# Fitting a minibinder to a response regulator

A glycine sits in the middle of this binding site, on a helix otherwise crowded with leucine, isoleucine and methionine. Having no side chain, it leaves a dip in a greasy surface. Nearby lie a cluster of acidic residues and a loop containing proline and phenylalanine. The target is a two-component response regulator from Rhodospirillales, and the sequence may represent just one domain of it.

Target sequence: MAGPARIMVIEDEPLIAMGIQMMLEGLGHEVPAVVDCAADAVAAAARERFDLVLADVRLKGDEDGIHAVERILALQPVAVLFLTGNPDELRLRGFDHMPVLAKPFVPASLERALKRLLAPI

The starting binder is a helical protein of 63 residues: MSREERKERFLELAEEQGLDPREFFRSLGMSEEETEALLDRIFGSFDPEFAVKLLRRVMRAAQ

Every structure here is computed, and every effect on binding comes from a model's assessment of the predicted interface, with nothing measured in a lab. Each variant is made from the best design so far, called the reference, and compared with it.

At the start, the binder's helix 4 lies against the target helix around that glycine, G19. Binder helix 3 reaches from the target's acidic E11 and D12 to the loop carrying P104 and F105. Between these two binder helices, F46 touches both the target helix and that loop.

## Helix 3, from the target loop to the acidic cluster

What does G44N do in binder helix 3? Predicted binding stays about the same, and the starting design remains the reference. Glycine and asparagine both only graze target K103 and P104, so the added amide seems to find little to do.

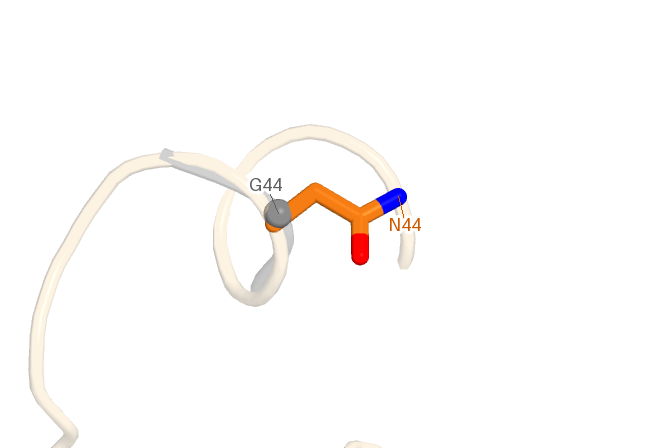
G44N is shown with the old residue in gray and the new in orange; target residues are blue in the close-ups, though none is near enough to appear here. In every panel, a dashed line is a polar contact in that particular model; the text follows the consensus of the predictions, so the two can differ.

What about S45T, one position along? The modelled interface improves, and this variant becomes the reference. Serine rests against target I16 and makes a backbone-to-backbone hydrogen bond with target F105. Threonine keeps both and also packs against F105, so its extra methyl group probably fills a small hydrophobic space. Elsewhere, binder R41 gains a salt bridge to target D56.

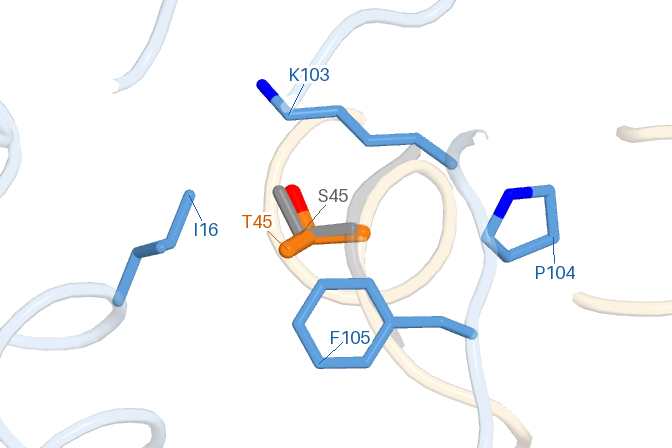
S45T is shown with target I16, K103, P104 and F105.

How does R6Q in helix 1 fare alongside L38M and R41Y in helix 3? Predicted binding is weaker, so the mutations are dropped. Methionine covers target E13 and L15 as leucine does, but glutamine only brushes target P104, where arginine packs. Tyrosine at 41 keeps the packing on target E13 and I16 while trading salt bridges to E11, D12 and D56 for a hydrogen bond to E11. Losing that charge is a plausible cost, though this variant cannot isolate it.

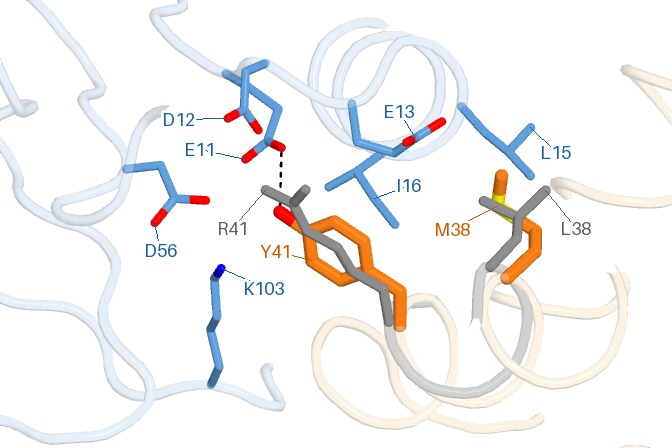
R41Y and L38M appear among target residues including E11, D12, E13, L15 and D56.

What happens when L38D and R41H are combined with L54G in helix 4? The modelled interface deteriorates sharply, and the reference stands. The binder can no longer be placed reliably, leaving only the old contacts as clues. Aspartate would bring a negative charge near target E13, histidine is shorter than arginine and mostly neutral, and glycine removes the side chain covering target M18 and G19. Any of these could contribute.

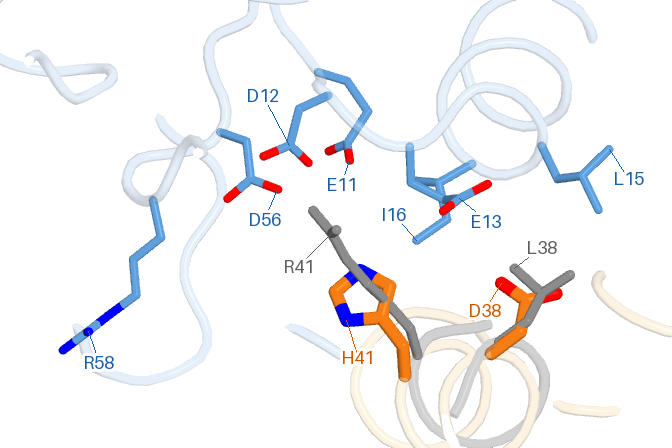
R41H and L38D are laid onto the earlier design's pose, near target E11, D12, E13, L15 and D56.

## Helix 4 and the rim of the interface

What comes of making S2N, E23A and F50W together? Predicted binding is stronger, and all three enter the reference. Binder positions 2 and 23 have no consistent contact with the target before or after. In helix 4, F50 lies on target G19, M22 and M23. Tryptophan keeps the methionine contacts, reaches target P107 and hydrogen-bonds to the backbone of G19. Its ring NH, which phenylalanine lacks, suits the accessible backbone of a glycine. That is an appealing explanation, but the other mutations may share the credit.

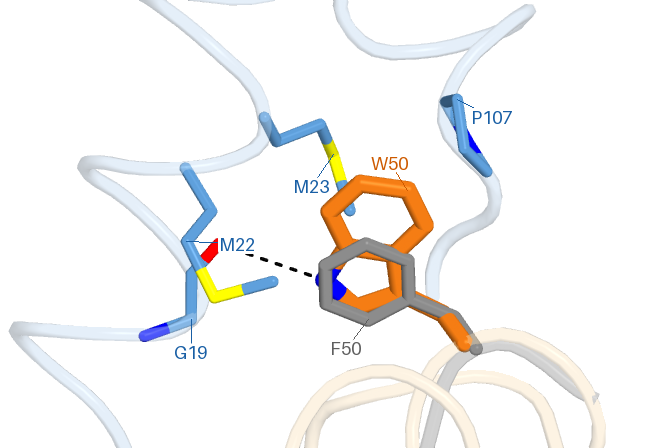
F50W is shown with target G19, M22, M23 and P107.

How does L54D fare, one turn along the same helix? Predicted binding is much weaker, and leucine stays. The variant has no dependable binding pose. In the reference, L54 covers target M18 and G19, and an aspartate there would probably have to shed water without gaining a partner for its charge.

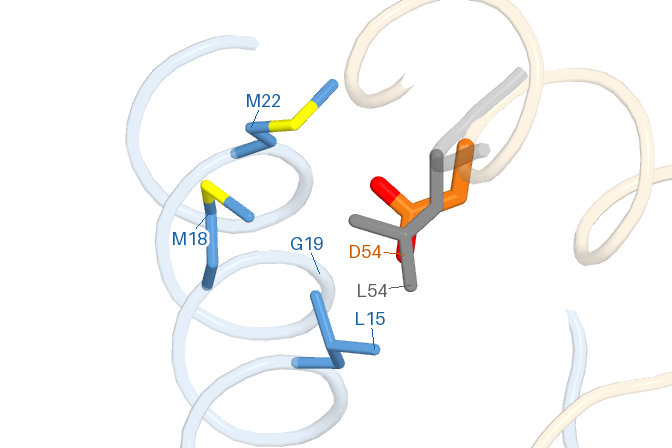
L54D is shown with target L15, M18, G19 and M22.

What do E15A, F43Y and A61L do, spread across binder helices 1, 3 and 4? The modelled interface improves, and the set is carried forward. Binder position 15 makes no lasting target contact, and either ring at 43 only skims target P104. L61, however, reaches target M18, which alanine does not, and binder I42 now packs on target I16. Broader hydrophobic coverage may explain the gain, although none of these mutations is tested alone.

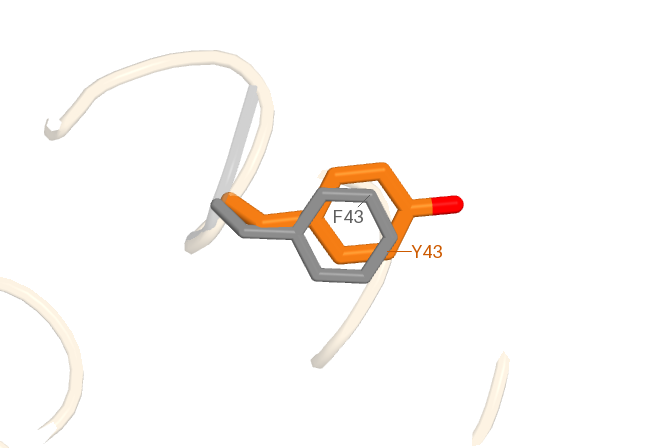
F43Y is shown, with no target residue near enough to draw.

Does G44T make a difference back in helix 3? The modelled interface is essentially unchanged, so glycine is retained. Like asparagine before it, threonine only brushes target K103 and P104, suggesting a tolerant position on the rim.

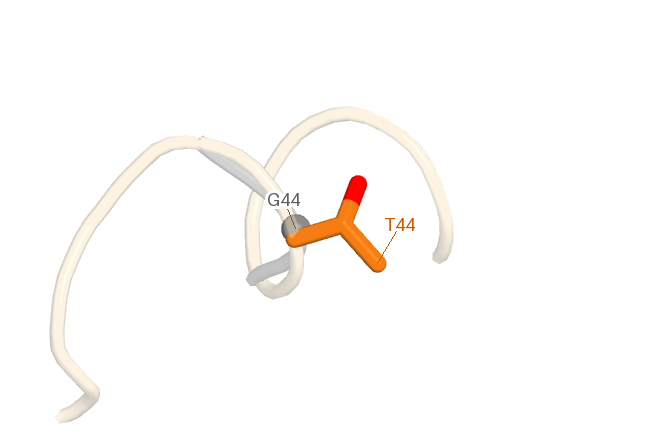
G44T is shown without target residues, as none lies close enough.

And E36D, earlier in that helix? Predicted binding holds about level, and the reference keeps E36. The mutation shortens the side chain while preserving its charge, and neither version touches the target consistently.

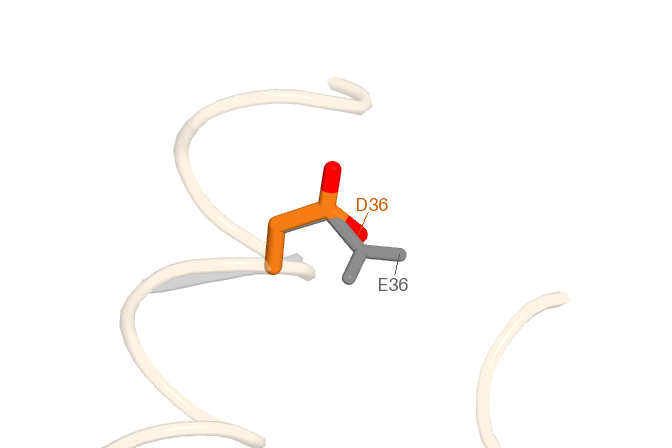
E36D is shown, with no target residue within drawing range.

What is the effect of R57W in helix 4? The modelled interface deteriorates greatly, and the mutation is discarded. Arginine lies against target M22, while tryptophan touches both M18 and M22, so the contacts do not explain the loss. Touching more of the target is no guarantee of stronger predicted binding.

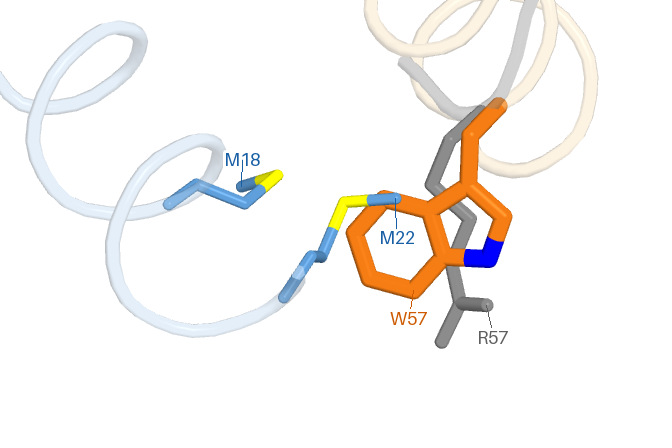
R57W is shown with target M18 and M22.

How does binder position 54 respond to L54F? Predicted binding is weaker, and leucine again stays. The ring keeps target M18 and G19 and adds L15 and M22, while binder I42 also reaches L15. But binder W50 exchanges its hydrogen bond to G19 for simple packing and loses M22, and binder L61 loses M18. The larger side chain appears to gain its contacts at its neighbours' expense.

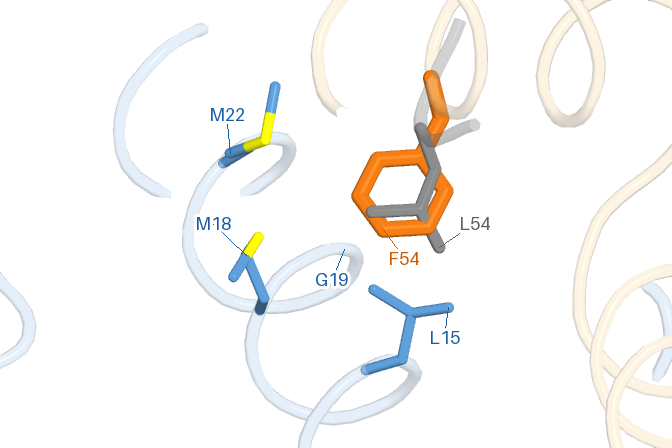
L54F is shown with target L15, M18, G19 and M22.

## The binder loop and the end of helix 3

What happens with F46N and D47Q in the binder loop, plus R57K? Predicted binding is far weaker, and none is kept. No reliable pose emerges. In the reference, F46 nestles among target I16, G19, I20, M23 and F105, while D47 touches target V106 and forms a backbone hydrogen bond with F105. A small, polar asparagine would probably fill the phenylalanine's place poorly, though the other changes may matter too.

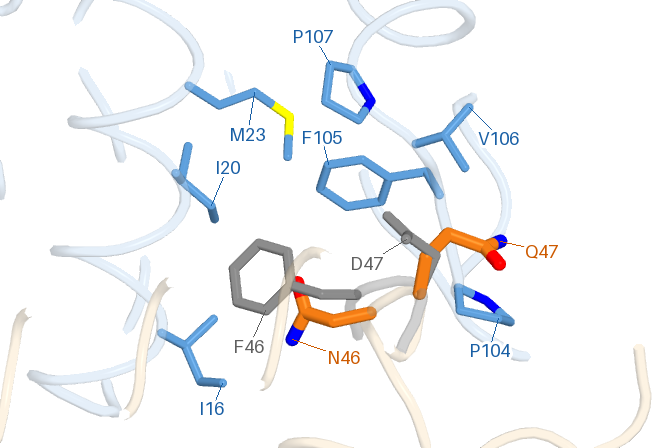
F46N and D47Q are laid onto the earlier design's pose, near target I16, I20, M23, F105 and V106.

What if the loop instead receives F46W and D47E, together with K53R in helix 4? The modelled interface deteriorates severely, leaving the reference as it is. Each mutation preserves its chemical class, yet the binder's placement becomes uncertain. Binder K53 only grazes target M22 in the reference, so suspicion falls on the loop, where tryptophan may be too large for the space F46 occupies. The combined variant cannot confirm this.

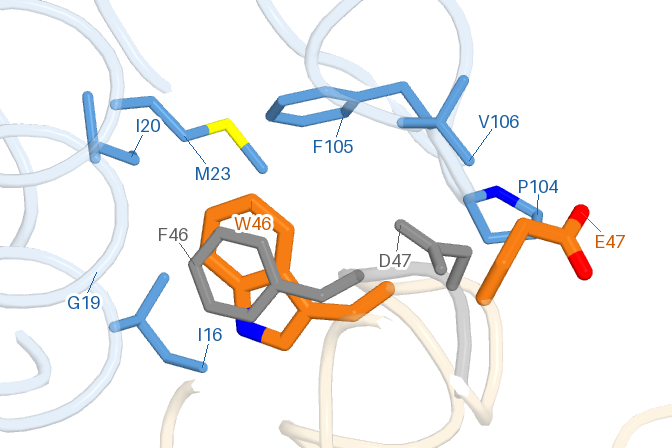
F46W and D47E appear among target residues including I16, G19, I20, M23, F105 and V106.

What does I42L change in helix 3? Predicted binding is much the same, and isoleucine remains. Leucine keeps target I16 and adds L15, while binder L54 picks up target L15 and binder V58 picks up target M18. Either isomer seems adequate on this hydrophobic patch.

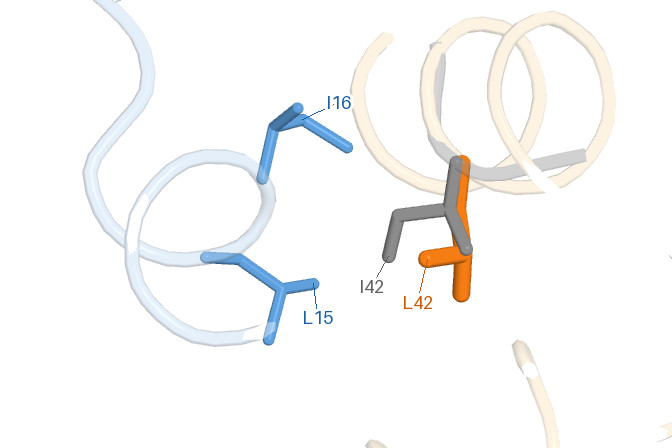
I42L is shown with target L15 and I16.

How do R41Y, G44D and T45D fare together in that helix? Predicted binding becomes much weaker, and the set is dropped. With no trustworthy pose, any explanation rests on the reference. The variant removes the positive charge facing target E11, D12 and D56 and adds negative charges, one where threonine packs on target I16 and F105. Both charge repulsion and burial of an acid are plausible costs.

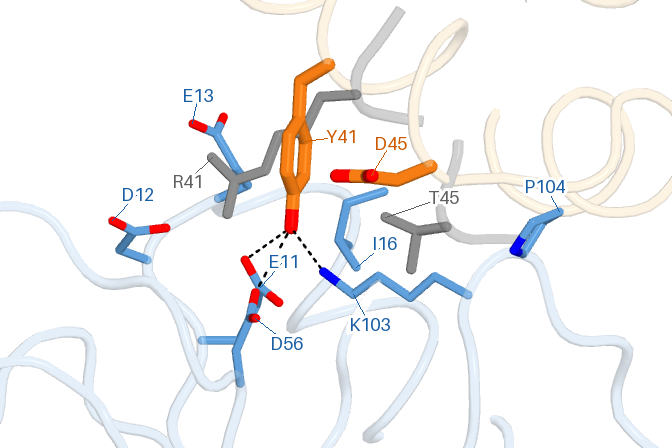
R41Y and T45D appear among target residues including E11, D12, I16, D56 and K103.

## Helix 1 and the flanks of the site

What follows from R6K alone, in helix 1? The modelled interface deteriorates sharply, and arginine stays. R6 packs on target P104 in the reference, whereas the lysine variant cannot be placed with confidence. Arginine's flat end group may suit the proline ring better, but that contact hardly explains so large an effect.

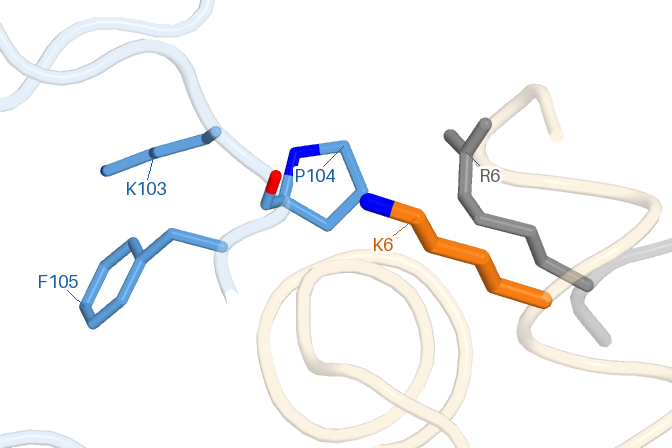
R6K is laid onto the earlier design's pose, beside target K103, P104 and F105.

What about R6G with F25L in helix 2 and R41M in helix 3? Predicted binding is far weaker, so the reference is unchanged. Binder position 6 loses target P104, and position 25 loses target L15. Methionine at 41 still packs on target E13 and I16 but cannot form salt bridges. The result fits a need for charge there, though the losses cannot be separated.

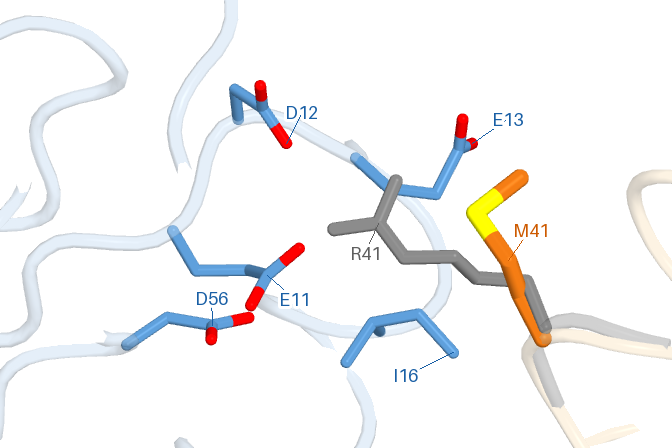
R41M is shown with target E11, D12, E13, I16 and D56.

Does D40S in helix 3 matter? Predicted binding is stronger, and the variant becomes the reference. Neither residue makes a persistent target contact, so the contacts offer no explanation. One possibility is that removing a negative charge next to binder R41 eases the approach to the target's acidic cluster.

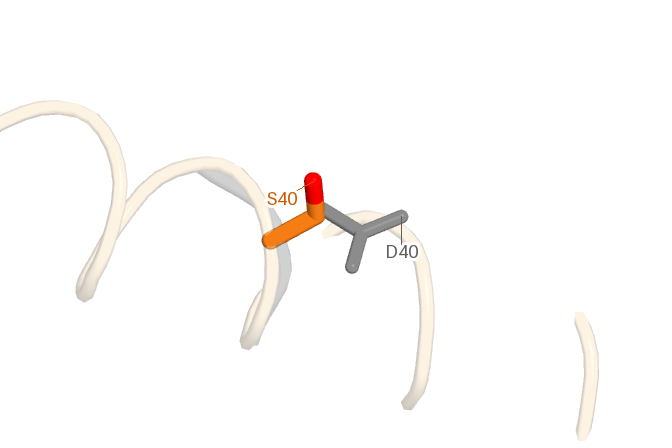
D40S is shown, with no target residue close enough to include.

How does R6K behave alongside E8D in helix 1 and D47S in the loop? The modelled interface deteriorates, and the mutations are not adopted. Lysine does pack on target P104 here, so it does not always unsettle the pose. Binder position 8 has no regular target contact either way. Serine at 47 loses the backbone hydrogen bond to target F105 and only grazes F105 and V106, which may contribute to the decline.

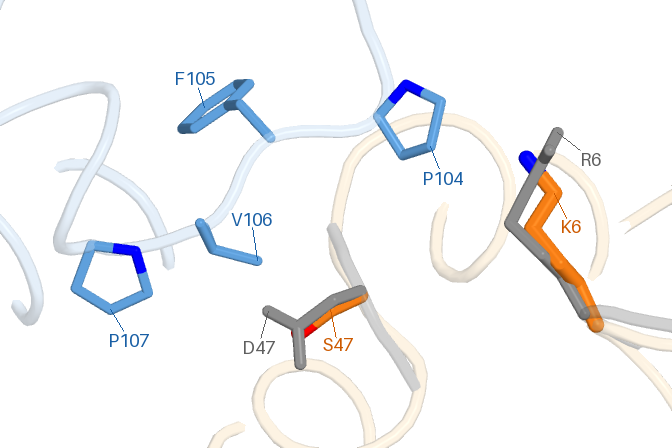
D47S and R6K are shown with target P104, F105, V106 and P107.

## The whole interface

The best design carries S2N, E15A, E23A, D40S, F43Y, S45T, F50W and A61L. Its predicted binding is far stronger than that of the starting design, and its interface is modelled with confidence.

Final sequence: MNREERKERFLELAAEQGLDPRAFFRSLGMSEEETEALLSRIYGTFDPEWAVKLLRRVMRLAQ

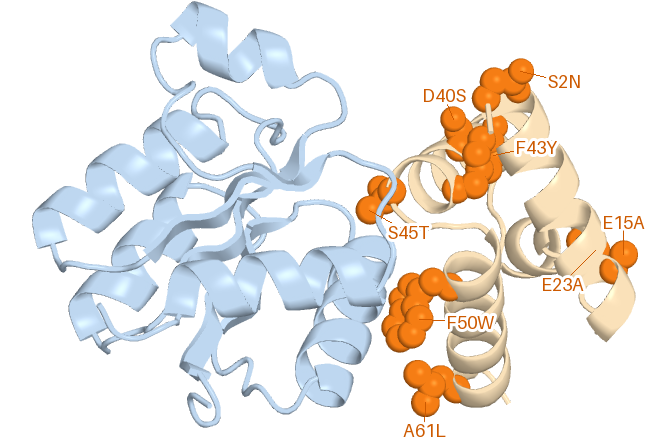
The final complex shows the target in pale blue and the binder in pale orange, with side chains that differ from the start as orange spheres.

Along the target helix, the predictions favor hydrophobic side chains of well-matched size. Binder F46 sits between that helix and target F105, W50 donates a hydrogen bond to the backbone of target G19, and L54 covers target M18 and G19. Binder F25, L38, I42, V58 and L61 extend the coverage over target L15, I16 and M18.

Around that core, they favor arginine at binder position 41 facing the acidic cluster, with serine preferred to aspartate at 40. Binder T45 and D47 hold target F105 through backbone hydrogen bonds, and arginines at 6 and 57 rest on target P104 and M22 respectively.

Single mutations argue against aspartate or phenylalanine at binder position 54, tryptophan at 57 and lysine at 6. Replacing binder R41, F46 or D47 also looks risky, though that evidence comes only from combined mutations. Overall, the predictions favor close nonpolar packing around the glycine, intact backbone hydrogen bonds to the target loop, and a positive charge facing the acids.